A nanobody against an EGF-like domain-containing protein from Bacteroidota

The surface that this nanobody covers on its target, an EGF-like domain-containing protein from Bacteroidota, is made mostly of loops, with some neighboring strands. It mixes tyrosine rings and aliphatic side chains with negatively charged aspartates.

Target sequence: MFSMKSIRYVALSTLLTIGAFSAITYTSCNKDECKDVVCQNGGTCVDGTCTCTTGYEGTNCETAVRAKFIKTWTASDKVVATGTSIPAYSPIVTAGTSIVDIKISKFSDSYFTNEVKATVSGNTITIPVQEPDNDDYTVEGTGSYNATDKKITWTYTLKNPAGTAISYSGTWN

Starting nanobody: QLQLVESGGGLVQAGGSMRLSCAASRNIVTFIVGWHRQAPGKQRELVAKIEGDSTDYADSVKGRFTISRDNTKNTVYLQMNSLKVEDTAVYYCAAGRRDDDFGYWGQGTQVTVSS

Predicted starting complex, target first:
Amino acid sequence: MFSMKSIRYVALSTLLTIGAFSAITYTSCNKDECKDVVCQNGGTCVDGTCTCTTGYEGTNCETAVRAKFIKTWTASDKVVATGTSIPAYSPIVTAGTSIVDIKISKFSDSYFTNEVKATVSGNTITIPVQEPDNDDYTVEGTGSYNATDKKITWTYTLKNPAGTAISYSGTWN
Amino acid sequence: QLQLVESGGGLVQAGGSMRLSCAASRNIVTFIVGWHRQAPGKQRELVAKIEGDSTDYADSVKGRFTISRDNTKNTVYLQMNSLKVEDTAVYYCAAGRRDDDFGYWGQGTQVTVSS
């Protein structure tokens, strides 16, 4: 006699199992992976890992992305078409207006009188097309940072008022 | 902005001399200034350039042409001696920040060398 007790226990166990699965599913945080995780600068912990707000990085979002770029560099740039080096120079990177912005003085061996403006995202620097001196000379380009050797690899294009465009590659240490 | 105006061109007999002038609208000390020429049916070519105290010339004009600068007048000159019929061209003054990056150009002056 599979008693009504056995059926009741199975049915109740099934309901508790479904409810427990639902409660476990809704509280799939029965192990709180974020209990001891502190995320800075408005970062949010998700499954034990910080998700950082724009412009921040690091395990706890403790570091501004742009911070690794803000220094004086030693630059070795070349004309792509000819391989001809321009004189080595020392560009200076400083903070721009927002947390993702930087400014670069002496860019391309002081090709411009004014600073070149760029944005940063992760290990990428983007120079949007711009006219730093308001004289029909323009620049655009991209820098890529390698965290292992701490160098930036650049590609950029300078365009003069006659419409001549010259592309450069650069290595900044 | 920089404006460049060439002058001094005209007709000259072979073996003669001529001096071209390039007047700049402002100080040009920090620029590379070059004289270029374009003969009929030919591509424009750099003839001479000056950067600071350094000068350089095309092989076809070495020893015959001299580029010079007067910074007090914002003017660059091209002295052309021992002129040949092959020197007949429109001569252009140009200024730029870097070699092969001339961004400012004059309208040109005609030089005609007759035999």

All structures and effects described here come from calculation, not from experiment. Residues are numbered sequentially along each chain rather than by an antibody scheme, and all mutations are in the binder.

At the start, the binder engages through its CDR3 loop. Its R97 lies against the target's Y111 and Y137, hydrogen-bonds to the Y111 backbone and forms salt bridges with D133 and D135. Its R98 rests on the target's I86 and Y111 and hydrogen-bonds to S108 and Y168. Binder D101 meets target Y111, N160 and I166, while binder Y104 leans on target Y137 and P161.

Round 1 changes R to N at position 97, replacing the partner of the target's D133 and D135. Predicted affinity is far lower, and no reliable binding geometry emerges. Asparagine is short and neutral, so it probably cannot span the tyrosines or pair with the aspartates.

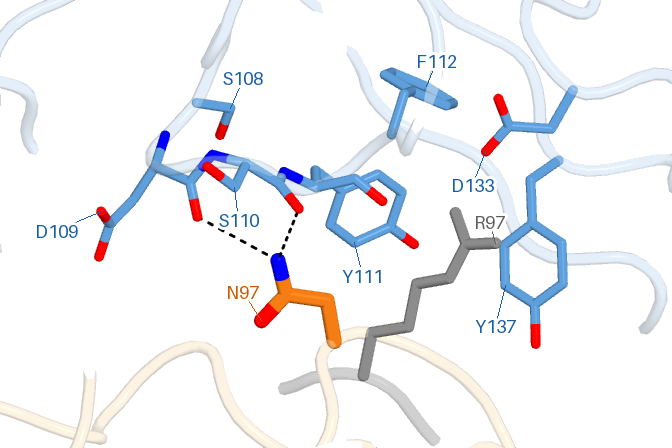
R to N at position 97, with the old side chain in gray, the new one in orange, and target residues including Y111, D133 and Y137 in blue. Each close-up shows one of several predicted models, with close polar atoms joined by dashes; the text goes by what most predictions agree on, which may be fewer bonds.

Round 2 combines R to L at position 98 with G to W at position 103. The arginine bonds to target S108 and Y168, while the glycine only grazes Y137 and N160 to A162. The calculation disfavors the pair and leaves the binder's placement uncertain. Leucine's side chain cannot supply those hydrogen bonds, although the bulky tryptophan may also matter.

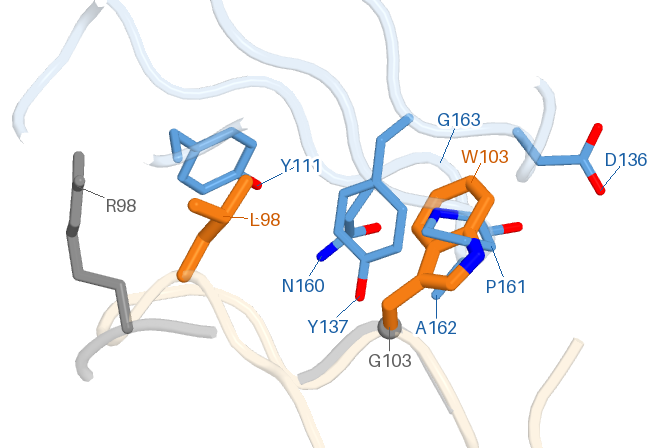
R to L at position 98 and G to W at position 103, overlaid on the earlier pose near target Y111, Y137 and P161.

Round 3 changes R to V at position 97, the salt-bridging site, and G to V at position 103, where contact is faint. The modelled interface deteriorates sharply, with no dependable pose. Loss of the long cation is a plausible cause, though the mutations are not separated.

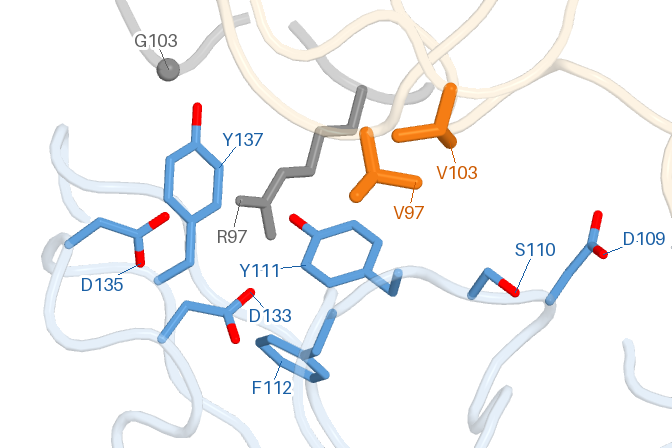
R to V at position 97 and G to V at position 103, with target Y111, D133, D135 and Y137.

Round 4 changes G to I at position 96, which scarcely reaches target Y137. The variant is expected to be a weaker binder. Its pose is too uncertain for contacts to explain why, but a branched side chain may crowd or stiffen the loop.

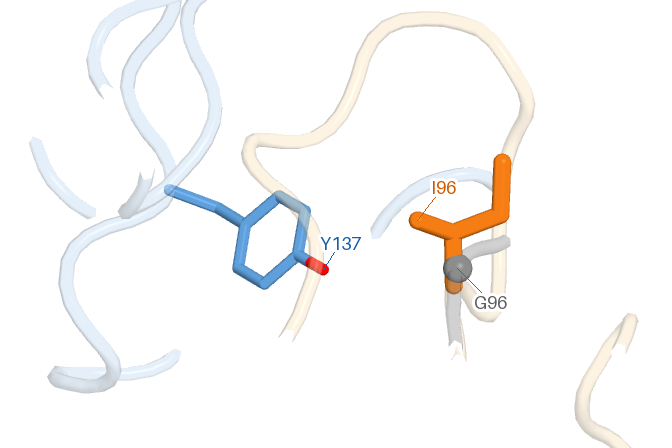
G to I at position 96, overlaid on the earlier pose beside target Y137.

Round 5 tests R to I at position 97, among the target's tyrosines and aspartates. This is predicted to be severely damaging, and no convincing complex forms. Hydrophobic bulk alone apparently does not replace arginine here.

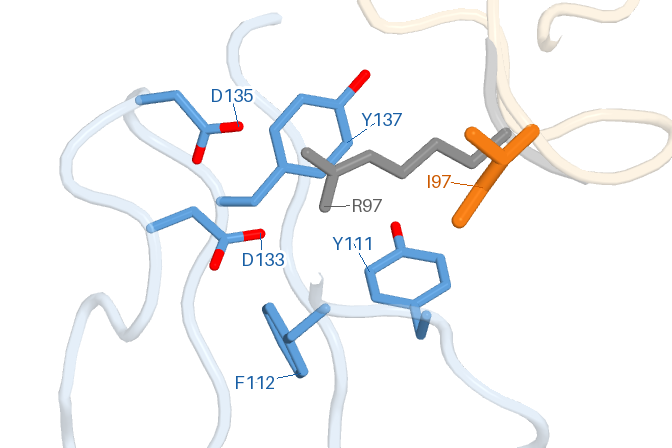
R to I at position 97, overlaid on the earlier pose with target Y111, D133, D135 and Y137.

Round 6 pairs R to H at position 97 with G to T at position 103, again replacing the salt-bridging arginine and the lightly engaged glycine. The calculation strongly disfavors the variant and cannot place it securely. Histidine, shorter and mostly uncharged at neutral pH, is probably a poor stand-in.

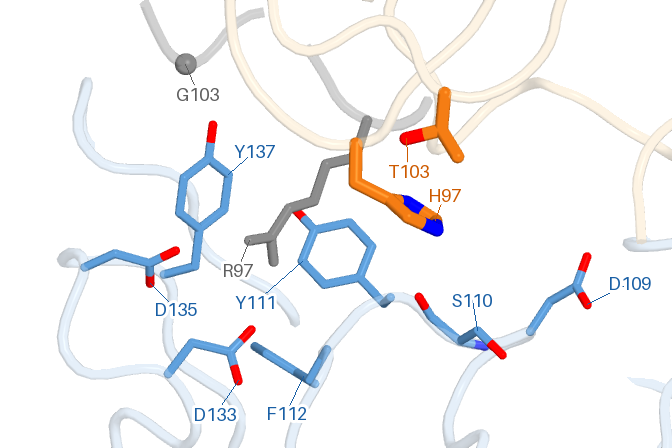
R to H at position 97 and G to T at position 103, with target Y111, D133, D135 and Y137.

Round 7 brings R to L at position 97, F to N at position 102 and G to W at position 103. Only the arginine has substantial contacts, while the phenylalanine brushes target N160 and A162. Predicted affinity is much lower and the pose is unresolved. This resembles the other losses of charge at 97, although any of the mutations could contribute.

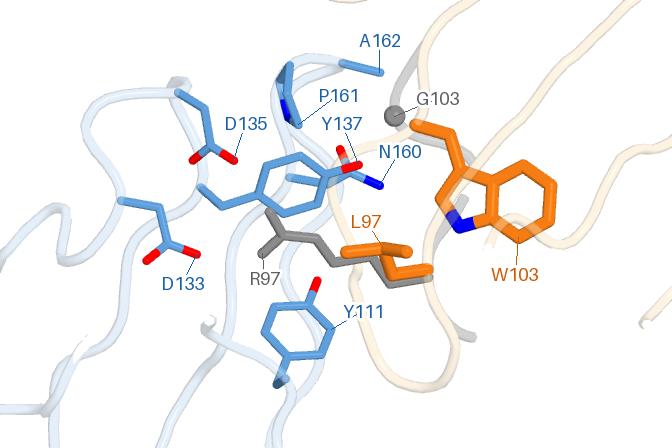
R to L at position 97 and G to W at position 103, overlaid on the earlier pose with target Y111, D135, Y137 and P161.

Round 8, still working from the starting design, changes R to K at position 26, T to V at position 30 and R to K at position 97. The first two sites lie in CDR1 and have no lasting target contact, while the third holds the salt bridges. The modelled interface improves, and all three mutations carry forward in the best design so far. K97 keeps the salt bridges, the tyrosine packing and the bond to the target's Y111 backbone, presumably because lysine also carries a positive charge on a long chain. K26 and V30 make no steady contact, so the contacts leave the gain itself unexplained.

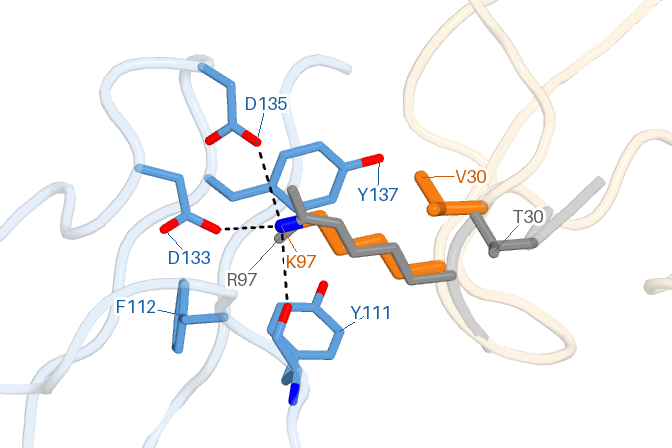
R to K at position 97 and T to V at position 30, with target Y111, D133, D135 and Y137.

Round 9 changes R to A at position 98, trimming the side chain that touches target I86, S108, Y111 and Y168. A far weaker binder is expected, and no trustworthy pose remains. This single mutation suggests that the arginine's packing and hydrogen bonds form a second anchor.

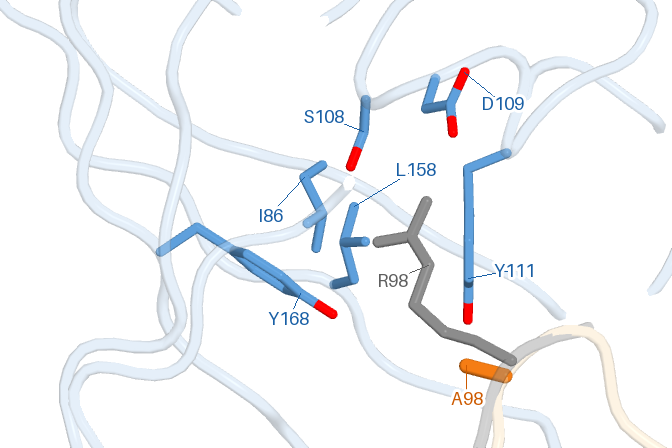
R to A at position 98, overlaid on the earlier pose with target I86, S108, Y111 and Y168.

Round 10 alters both anchors, with K to M at position 97 and R to K at position 98. It adds G to Y at position 103, whose backbone now hydrogen-bonds to that of target A162. The combination is predicted to be highly damaging, and its geometry is uncertain. Methionine offers length without charge, a likely liability, so lysine at 98 cannot be judged separately.

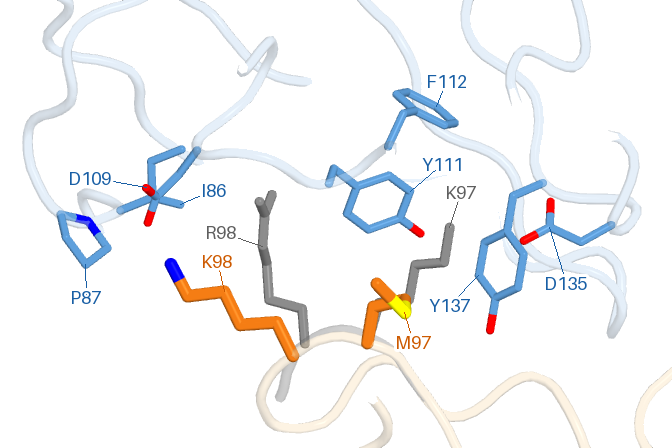
R to K at position 98 and K to M at position 97, overlaid on the earlier pose with target I86, Y111, D135 and Y137.

Round 11 replaces the same anchors and backbone-bonded glycine, using K to M at position 97, R to F at position 98 and G to L at position 103. Predicted affinity is far lower, with no clear binding mode. These nonpolar side chains probably leave the target's aspartates and hydroxyl groups without partners.

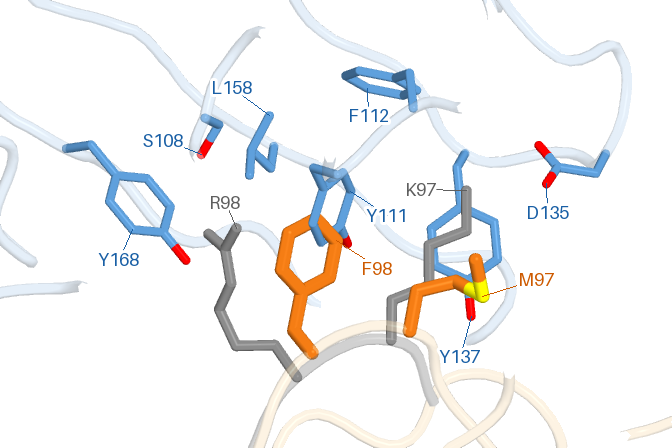
R to F at position 98 and K to M at position 97, overlaid on the earlier pose with target S108, Y111, D135 and Y168.

Round 12 changes G to Q at position 96, F to M at position 102 and Y to T at position 104. In the best design so far, G96 skims target Y137, the F102 backbone bonds to N160, and Y104 lies on Y137 and P161 while bonding to the D135 backbone. The modelled interface deteriorates greatly. Q96 still skims Y137 and M102 meets target T164, but T104 hardly reaches Y137 and P161. Contacts with target I86, I166 and A162 also disappear, and new ones with D136 and Y137 apparently fail to compensate. Losing the ring at 104 may be part of the cost.

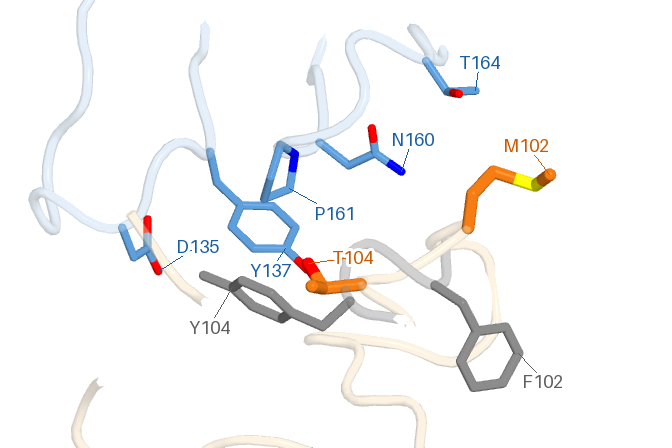
Y to T at position 104 and F to M at position 102, with target D135, Y137, P161 and T164.

Round 13 changes F to R at position 102, whose backbone bonds to target N160. The calculation disfavors it. That bond is gone, and binder D101 packs against target N160 instead of Y111 and I166. The phenylalanine may therefore help indirectly, by shaping the loop.

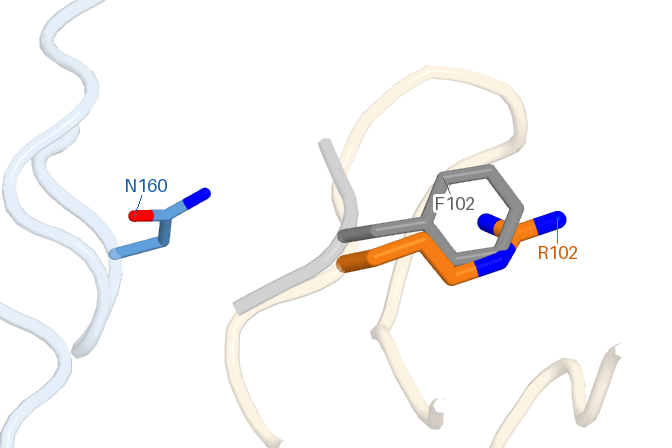
F to R at position 102, beside target N160.

Round 14 combines A to M at position 95, in glancing contact with target Y137, and K to E at position 97, the partner of D133 and D135. The variant is expected to be a much weaker binder and has no well-defined pose. Repulsion between glutamate and the aspartates is a likely reason, though the methionine's share is unknown.

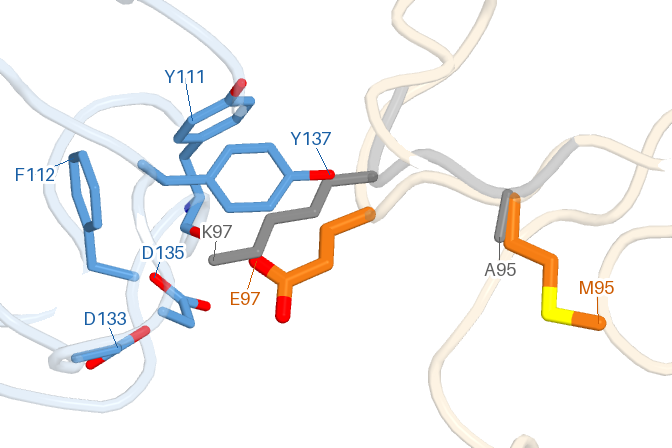
K to E at position 97 and A to M at position 95, overlaid on the earlier pose with target Y111, D133, D135 and Y137.

Round 15 changes Y to M at position 104, which touches target D135, Y137 and P161. Predicted affinity is lower. Methionine keeps only the P161 contact, and binder D101 loses its packing against target I166. A flat ring with a hydroxyl seems to suit this site because it can both pack and hydrogen-bond.

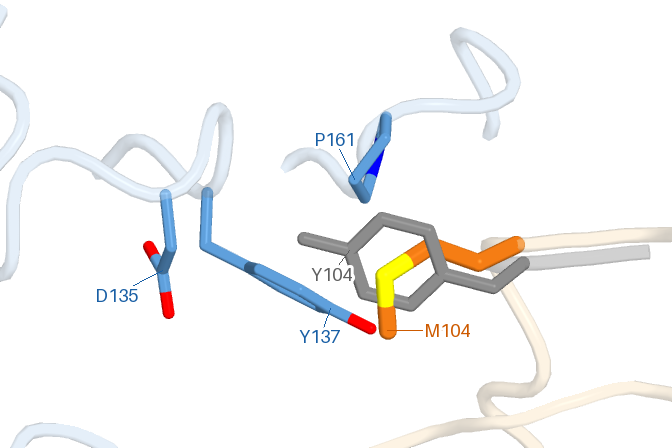
Y to M at position 104, with target D135, Y137 and P161.

Round 16 tries R to T at position 98, where arginine contacts target I86, S108, Y111 and Y168. The mutation is heavily disfavored by the calculation, which finds no credible arrangement. Threonine can hydrogen-bond but, like alanine, probably lacks the reach.

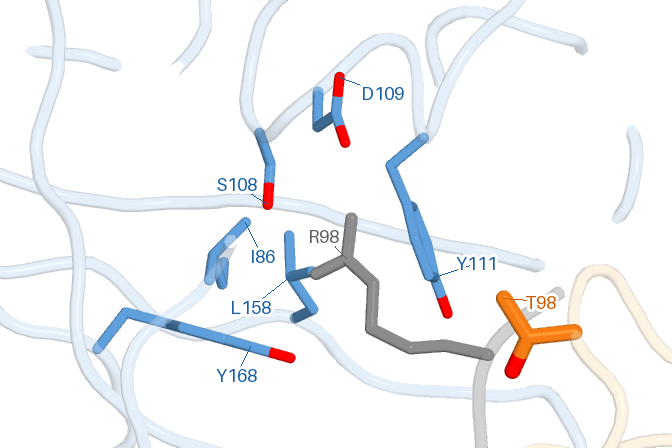
R to T at position 98, with target I86, S108, Y111 and Y168.

Round 17 changes D to F at position 99, which has no stable target contact, and G to Y at position 103, backbone-bonded to target A162. The pair is predicted to be advantageous, and both mutations join the best design so far. F99 settles on a largely hydrophobic target patch of V79, T84, I86 and Y168, while Y103 lies against P161 and A162. The binder shifts, bringing its V30, F31 and R98 against target T113, Y137 and Y168, respectively. Binder K97 loses its salt bridges, and D101 its hydrogen bond to target Y111. Newly buried nonpolar surface may outweigh these losses, but neither mutation can be credited alone. The same tyrosine appears in round 10, which suggests that the trouble there lies with the anchors.

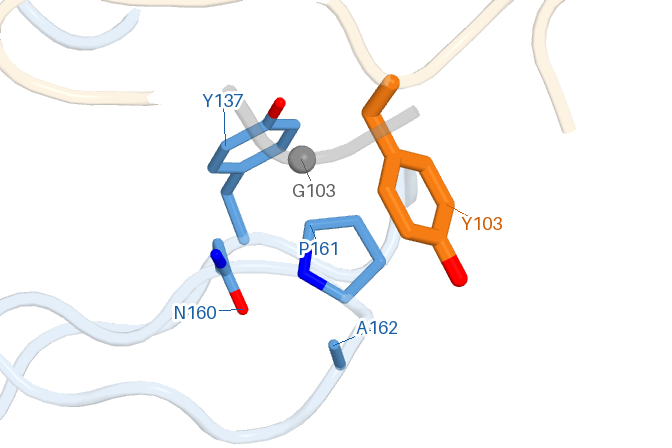
G to Y at position 103, with target Y137, N160, P161 and A162.

Round 18 changes F to Y at position 31, a CDR1 residue now resting on target Y137. Predicted affinity is higher, and the mutation is kept. Y31 exchanges that packing for a hydrogen bond to target D135. Its hydroxyl plausibly supplies a partner to an aspartate that K97 no longer engages.

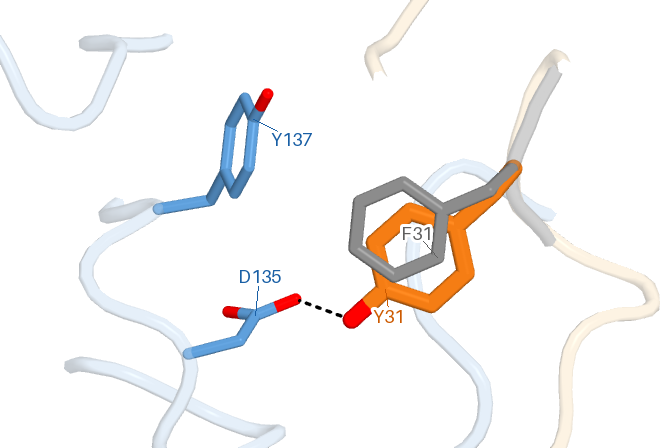
F to Y at position 31, with target D135 and Y137.

The best design overall is that of round 18, carrying K26, V30, Y31, K97, F99 and Y103. It is expected to be a far stronger binder than the starting nanobody, although its interface is modelled with only moderate confidence.

Final sequence: QLQLVESGGGLVQAGGSMRLSCAASKNIVVYIVGWHRQAPGKQRELVAKIEGDSTDYADSVKGRFTISRDNTKNTVYLQMNSLKVEDTAVYYCAAGKRFDDFYYWGQGTQVTVSS

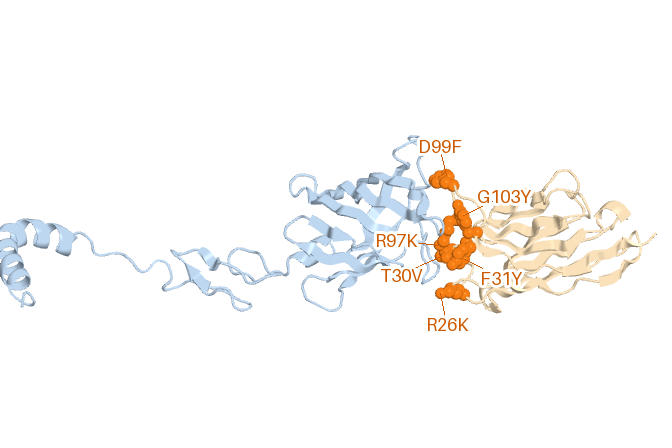
The whole final complex, with the target in pale blue, the binder in pale orange and side chains that differ from the start as orange spheres.

Against this target, the predictions favor a CDR3 anchored by long, positively charged side chains. Lysine or arginine suits position 97, along the target's Y111 and Y137 and near its acidic loop, even though the final pose lacks those salt bridges. Arginine suits position 98, reaching target S108 and Y168. Around the anchors, the calculations favor aromatic residues: phenylalanine at 99 on the target's V79 and I86 together with tyrosine at 103 on P161, tyrosine at 104 beside P161 and the acidic loop, and tyrosine at 31 bonding to D135. They argue against neutral or acidic residues at 97, short ones at 98, isoleucine at 96, arginine at 102 and loss of the tyrosine at 104.